Biochemist: The target is a bacterial OB-fold domain-containing protein from Acinetobacter.

Target sequence: MKNAWLKIIFLSAVFASVPAWAGDDAKAIAQGLQHPVTVAQAKKLPDESFITLTGTLVRNLQKDHYEFKDQTGTISVEIDDDLLHPAHFKPNTQVKLVGEVDTHRYKPTDIEVLQLEILK

Starting minibinder: DEDDEMDELRELPKRVRKTLRRKARRASSALAARKVRIAARAYRILLRRSRRMSLRRAIRAFAALYYYVKSL

Computed backbone of the complex, before any changes:
Amino acid sequence: MKNAWLKIIFLSAVFASVPAWAGDDAKAIAQGLQHPVTVAQAKKLPDESFITLTGTLVRNLQKDHYEFKDQTGTISVEIDDDLLHPAHFKPNTQVKLVGEVDTHRYKPTDIEVLQLEILK
Amino acid sequence: DEDDEMDELRELPKRVRKTLRRKARRASSALAARKVRIAARAYRILLRRSRRMSLRRAIRAFAALYYYVKSL
Repeated sequence: MKNAWLKIIFLSAVFASVPAWAGDDAKAIAQGLQHPVTVAQAKKLPDESFITLTGTLVRNLQKDHYEFKDQTGTISVEIDDDLLHPAHFKPNTQVKLVGEVDTHRYKPTDIEVLQLEILK
Repeated sequence: DEDDEMDELRELPKRVRKTLRRKARRASSALAARKVRIAARAYRILLRRSRRMSLRRAIRAFAALYYYVKSL
């Protein structure tokens, strides 16, 4: 760690009583489970909203990004490879996902997936 | 320019948070988990302090934190 001010922030982090994100997503997942939405609705939500989407993972767009669709439209979702291994992905798989809305200035809203359940 | 720096300062903290989330899921030891928790606390402190920083300084701070978190 090269920066003196970053060292100061880390020393503060060691000794601070500041709440930290604990490194697990249990609260976010619990909150998202209470908020089932459609793709159209998700696109109107503010950044960092936690939601549930049910529908279809159509195809892999690039690396960790997939096209998700329901009856209201399509949206890009980001699924880390520890949640869905690319070699095991089958196009047009039915899923229930809990995720976080990510809004952007110069690209479309997407969803960071926190939990994925493959449906039959 | 300032619009580009504002966009970077919007996106870079999100990359840090996403990487912290990934490292937390993958932490295989108590030591690794502790390092991630300390880094997550540092992230929260930097979020608050960055509001009092210039755009350039805040970007440099989050970039440094991002590369540290990636190394965990």

Structural biologist: All the structures and binding outcomes here are computed, not measured.

Biochemist: Tell me whether R17K affects binding. The binder's R17, in helix 1, forms salt bridges with target E48, E100 and D102.

Structural biologist: It seems to: predicted binding improves, so we keep it. K17 holds E48 and E100, while the binder's K14 takes over D102. The smaller lysine may let neighboring charges share this acidic patch better.

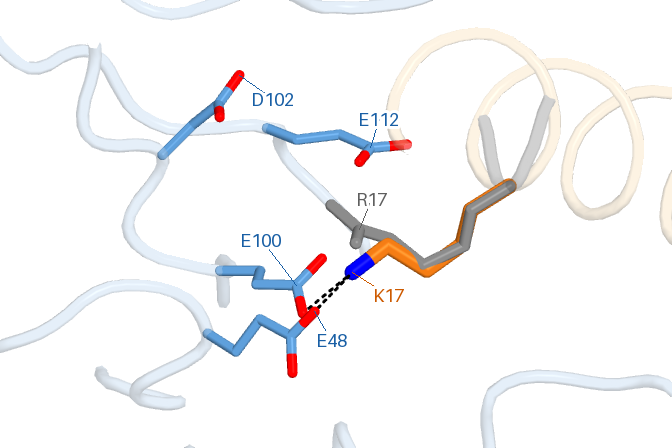
R17K near target E48, E100 and D102, with the old side chain gray, the new one orange and target residues blue. Here and below, any dashes link polar atoms that lie close in one sampled model; only those that persist from model to model count as bonds in the text.

Biochemist: How would you describe the impact of K18W+R60T+A64V? K18 pairs with target E78 and D102; the other two, in helix 3, make no lasting contact.

Structural biologist: Negative, most likely, against the best design so far. W18 lies against target E78, I79, D80 and E112, but cannot form salt bridges, and the binder's K14 loses its hydrogen bond to the target's T103 backbone. The lost charge is a plausible cause, though the other mutations may contribute.

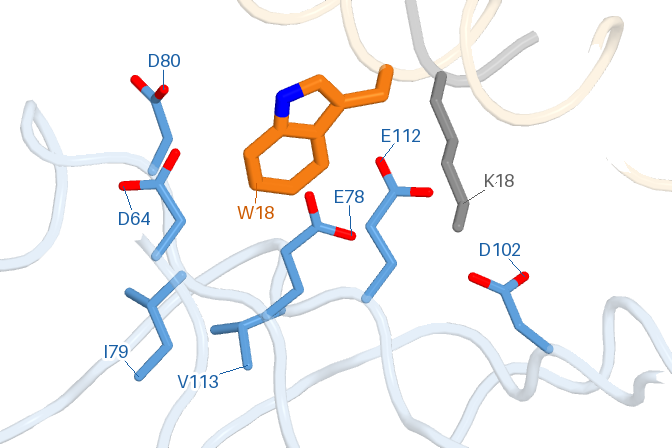
K18W among target E78, I79, D80, D102 and E112.

Biochemist: What happens if we go with M6K+R51P? M6 grazes target R105, and R51, in helix 2, has no regular partner.

Structural biologist: Predicted binding is roughly unchanged, so neither is kept. The binder shifts on the target, but neither new residue makes a stable contact. The old ones probably contribute little.

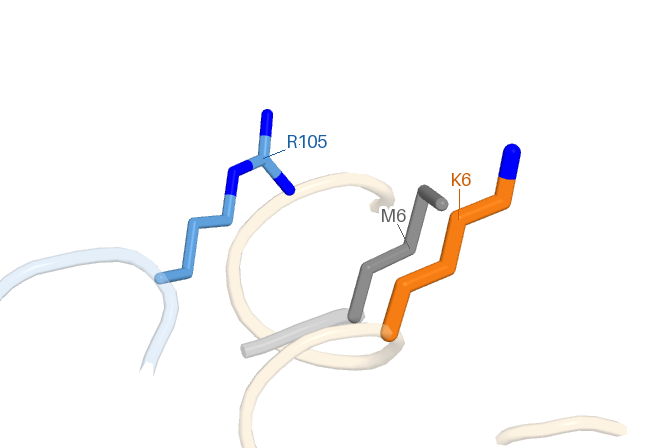
M6K beside target R105.

Biochemist: What does D3E+M6K+R26I do to the strength of the complex? All are in helix 1: D3 pairs with target R105, M6 brushes it, and R26 pairs with target D81 and D82.

Structural biologist: Strengthens it, by prediction, and all three carry forward. E3 keeps the R105 salt bridge, K6 has no partner, and I26 rests against D82. The binder's R22 moves a salt bridge from target D80 to D82. Removing one arginine may ease crowding at that acidic loop, but no mutation can be credited alone.

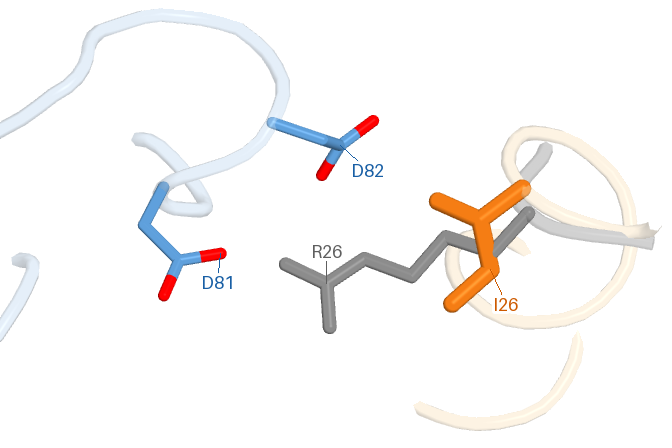
R26I beside target D81 and D82.

Biochemist: Imagine a version differing from the best design so far only by L12E+R22K+R51P. R22 lies against target D80 and pairs with D81 and D82; the others have no lasting contact. How would its affinity compare?

Structural biologist: Comparable predicted affinity, so we stay put. K22 keeps the D80 contact and D81 salt bridge, and the other two remain unengaged. The bridge to D82 appears dispensable.

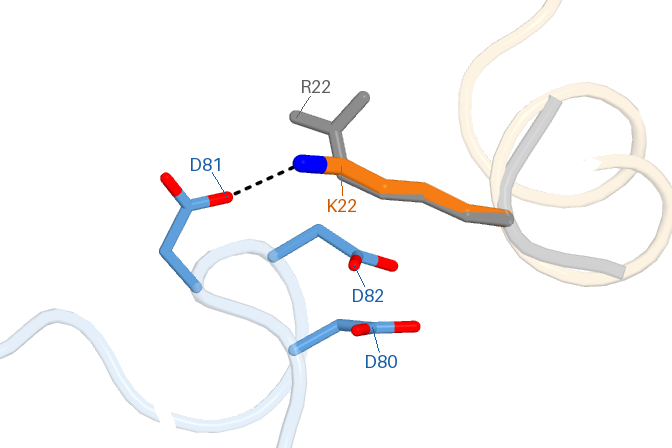
R22K beside target D80, D81 and D82.

Biochemist: Tell me whether R21F+R25L affects binding. The binder's R21 lies against target W21 and L114 and pairs with D25, E100 and E112. Its R25 pairs with target D80 and D82 and touches L83.

Structural biologist: It seems to: predicted binding weakens sharply, and no reliable placement emerges. Both replacements are hydrophobic, so they would probably leave clustered carboxylates without positive partners. This step cannot separate the two losses.

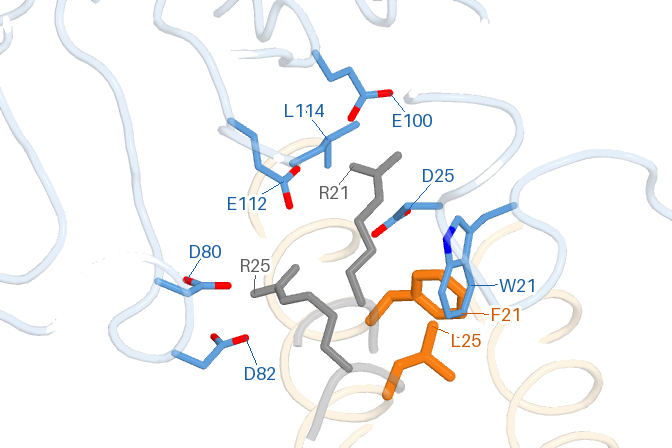
R21F+R25L laid onto the earlier pose, near target W21, D25, D80, D82, E100 and E112.

Biochemist: How would you describe the impact of E3Q+R25N+R44Q? E3 pairs with target R105, R25 with target D80 and D82, and R44, in helix 2, skims target A20 and W21.

Structural biologist: Strongly negative, most likely; the predicted arrangement is too uncertain to read contacts from. The replacements are polar but neutral, and asparagine is much shorter than arginine. I suspect polarity cannot substitute for charge here, though any of the three could be responsible.

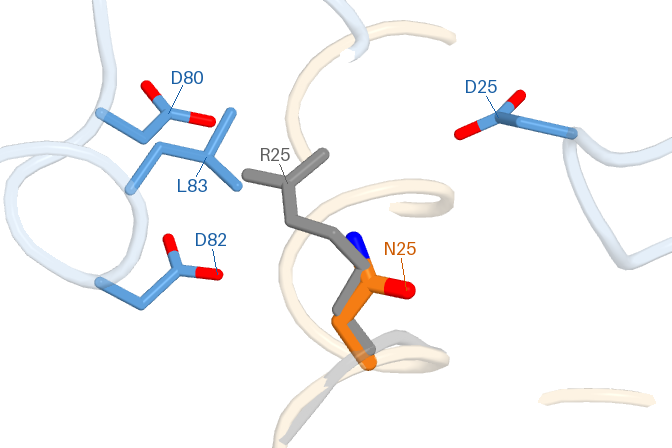
R25N laid onto the earlier pose, near target D25, D80, D82 and L83.

Biochemist: What happens if we go with R22K+I45R+A64R? R22 meets target D80, D81 and D82, while I45 and A64 have no regular partners.

Structural biologist: Nothing really, in the prediction, so none is adopted. K22 again touches D80 and pairs with D81, and the binder's K17 gains contact with target W21. The new arginines find no partners, suggesting that extra positive charge alone does little.

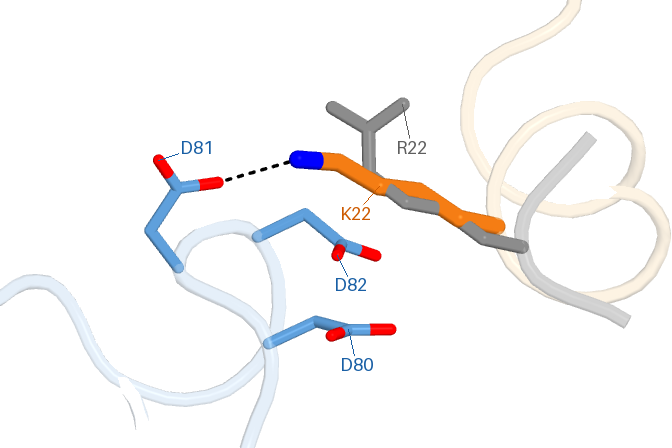
R22K near target D80, D81 and D82.

Biochemist: What does R22E+I26L+L65Q do to the complex? R22 faces target D80 through D82, I26 touches D82, and L65, in helix 3, now has no lasting contact.

Structural biologist: It is predicted to weaken it, so we drop these. L26 still touches D82, but E22 puts a negative charge close to D80 and D82. Repulsion is the likeliest explanation, although L65Q could also matter.

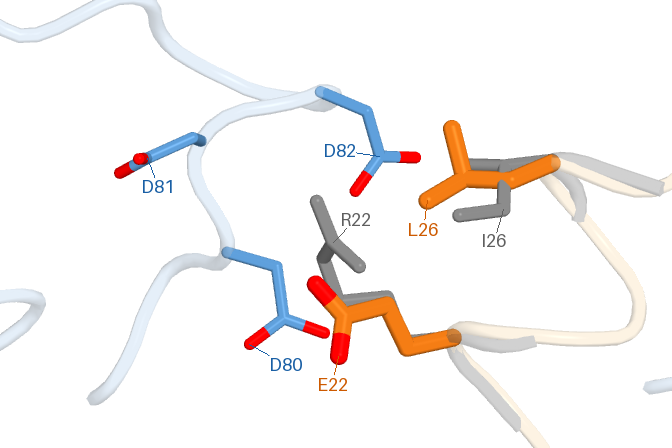
R22E+I26L beside target D80, D81 and D82.

Biochemist: Imagine changing only E3A+A64V. E3 has its salt bridge to target R105, and A64 has no partner. How would affinity compare?

Structural biologist: Much lower predicted affinity than the best design so far. The binder shifts, and neither new residue holds the target. Losing the bridge may free the start of helix 1, which fits the result with E3Q. But A64V also appeared in an earlier weakened variant, so the blame is uncertain.

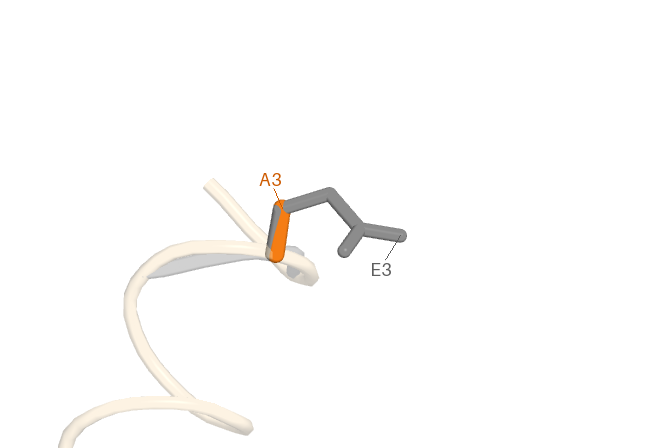
E3A, with the old binder laid onto the new pose and no target residue close enough to draw.

Biochemist: Tell me whether R22Q+A61F affects binding. R22 contacts target D80, D81 and D82; A61, in helix 3, currently makes no stable contact.

Structural biologist: It doesn't appear to in the prediction, so we keep neither. Q22 touches D80 and hydrogen bonds to D81 and D82, while F61 stays unengaged. A neutral hydrogen bond donor apparently suffices at position 22.

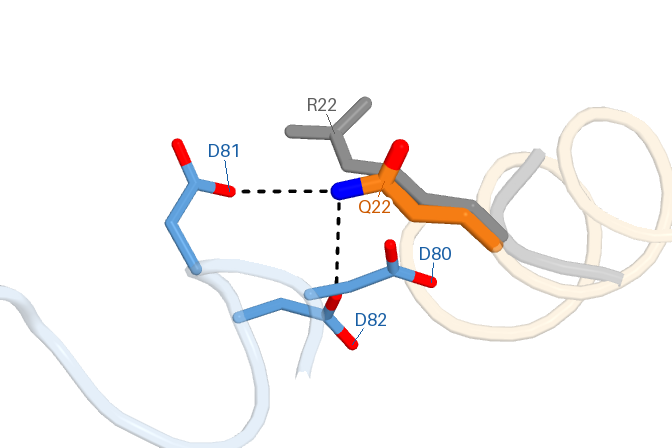
R22Q beside target D80, D81 and D82.

Biochemist: How would you describe the impact of R41Y+A61D+L65K? None of these residues, in helices 2 and 3, has a regular target partner.

Structural biologist: Strongly negative, most likely. Their replacements have none either, and the binder's R10 comes near the similarly charged target R105. The contacts don't really explain so large a loss. Charges at 61 and 65 might disturb the binder's own fold.

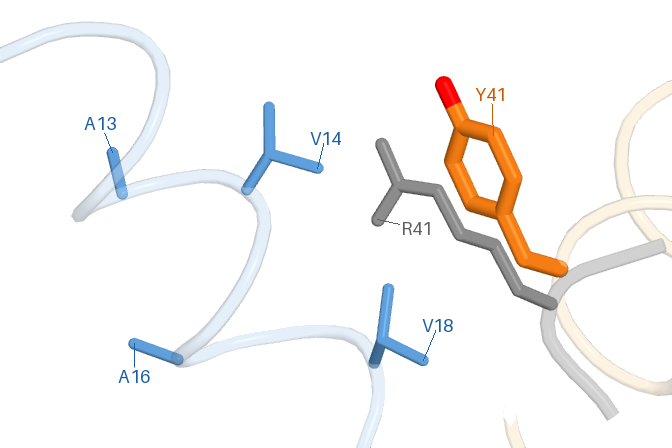
R41Y near target A13, V14, A16 and V18.

Biochemist: What happens if we go with R21V+L65D? The binder's R21 pairs with target D25, E100 and E112 and touches W21 and L114; L65 has no partner.

Structural biologist: Predicted binding gets far weaker, with no dependable model of the complex. Valine has neither arginine's reach nor its charge, which probably matters here. However, L65D again puts a charge in place of a hydrophobic residue in helix 3.

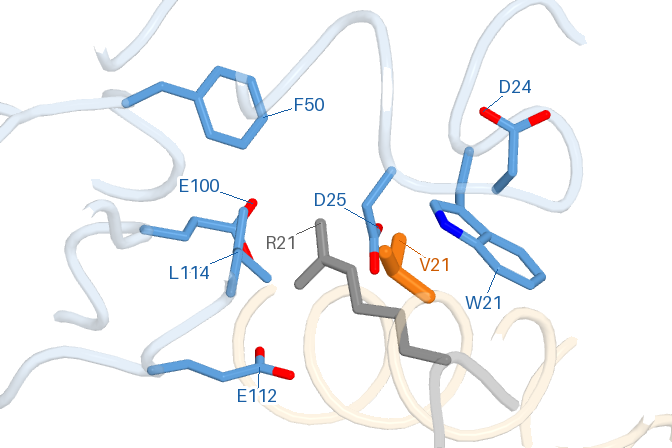
R21V laid onto the earlier pose, near target W21, D25, E100, E112 and L114.

Biochemist: What does E11Q+K14T+R21Y do to the complex? E11 hydrogen bonds to target H104. K14 pairs with target D47 and D102 and bonds to the T103 backbone, and R21 sits among target D25, E100 and E112.

Structural biologist: Weakens it greatly in the prediction, again leaving the binder's position unresolved. Threonine and tyrosine cannot replace salt bridges, so acidic patches probably go unpaired. Every variant lacking R21 fares badly, though each carries other mutations.

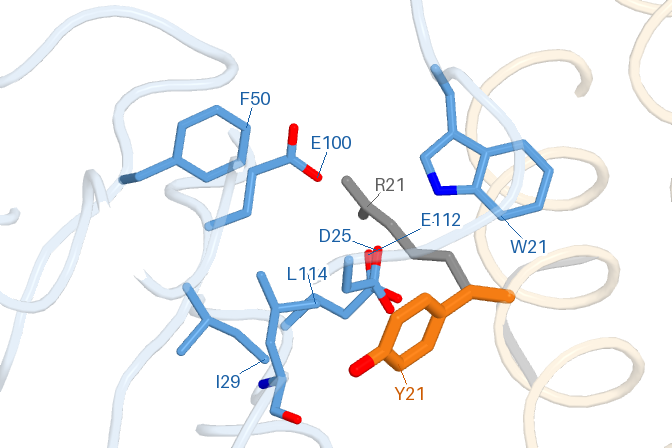
R21Y laid onto the earlier pose, near target W21, D25, F50, E100 and E112.

Biochemist: Imagine changing only R41A+A42F+L65M, at positions with no lasting target contact in the best design so far. How would affinity compare?

Structural biologist: Comparable predicted affinity, so these aren't kept. None of the new residues engages the target. Methionine preserves the hydrophobic character of position 65, which may be why it is tolerated, whereas variants with glutamine, lysine or aspartate there all lose ground.

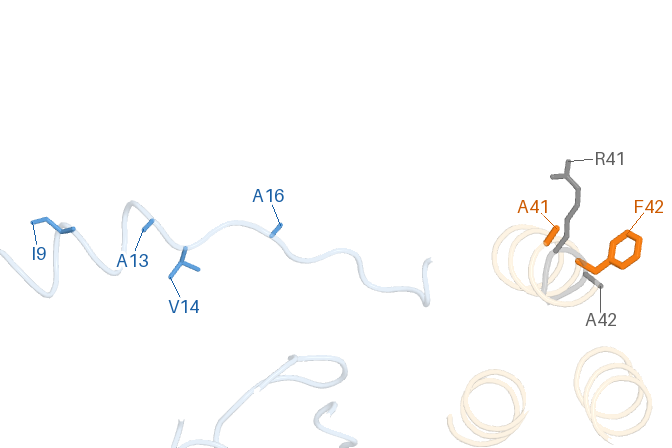
R41A+A42F near target I9, A13, V14 and A16.

Biochemist: Tell me whether P13A+L20I affects binding. Both are in helix 1, where P13 has no partner and L20 rests against target W21.

Structural biologist: It seems to: predicted binding improves, and both are kept. I20 stays against W21, and A13 makes no stable contact. Earlier in the helix, D4 gains a hydrogen bond to target Y106, D7 touches target R105, and R10 pairs with target D47. Replacing proline may regularize the helix and seat that end better, though L20I could contribute.

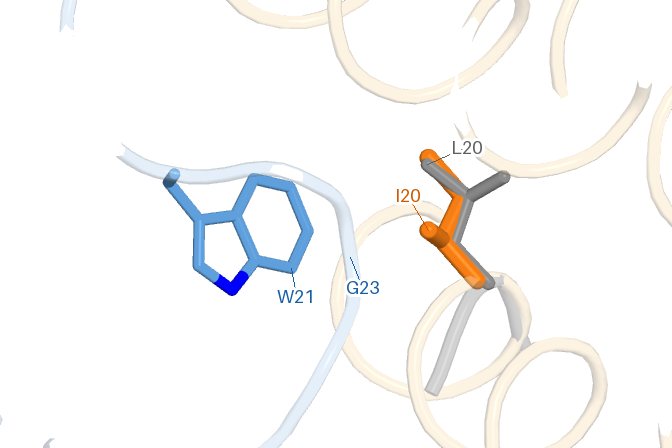
L20I beside target W21 and G23.

Biochemist: Which design is best overall?

Structural biologist: That one, carrying D3E+M6K+P13A+R17K+L20I+R26I. It is predicted to bind far better than the start, with a confidently modelled interface.

Final sequence: DEEDEKDELRELAKRVKKTIRRKARIASSALAARKVRIAARAYRILLRRSRRMSLRRAIRAFAALYYYVKSL

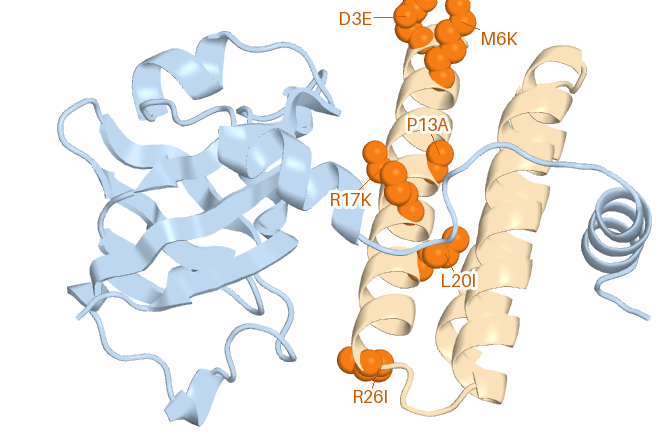
The final complex, with the target pale blue, the binder pale orange and side chains that differ from the start as orange spheres.

Biochemist: So what does this target want from a binder?

Structural biologist: The predictions favor a helix that lays positive side chains along its acidic surface. The binder's R10 and K14 meet target D47, K14 and K18 meet D102, and R15 and K18 meet E78. Lysine is preferred to arginine at 17, facing target E48 and E100. Long, charged arginines look important at 21, for target D25 and E100, and at 25, for target D80 and D82. Position 22 accepts arginine, lysine or glutamine, and 26 can be hydrophobic.

Near the helix's start, the favored design has an acidic residue at 3 for target R105, hydrogen bonds from D4 and E11 to target Y106 and H104, and alanine at 13. Target W21 offers a nonpolar surface for the binder's I20 and for A40, Y43 and R44 in helix 2.

The predictions argue against removing charge at 3, 14, 18, 21 or 25, placing an acid at 22, or making 65 polar or charged. Those warnings all come from combined mutations, so each is an inference.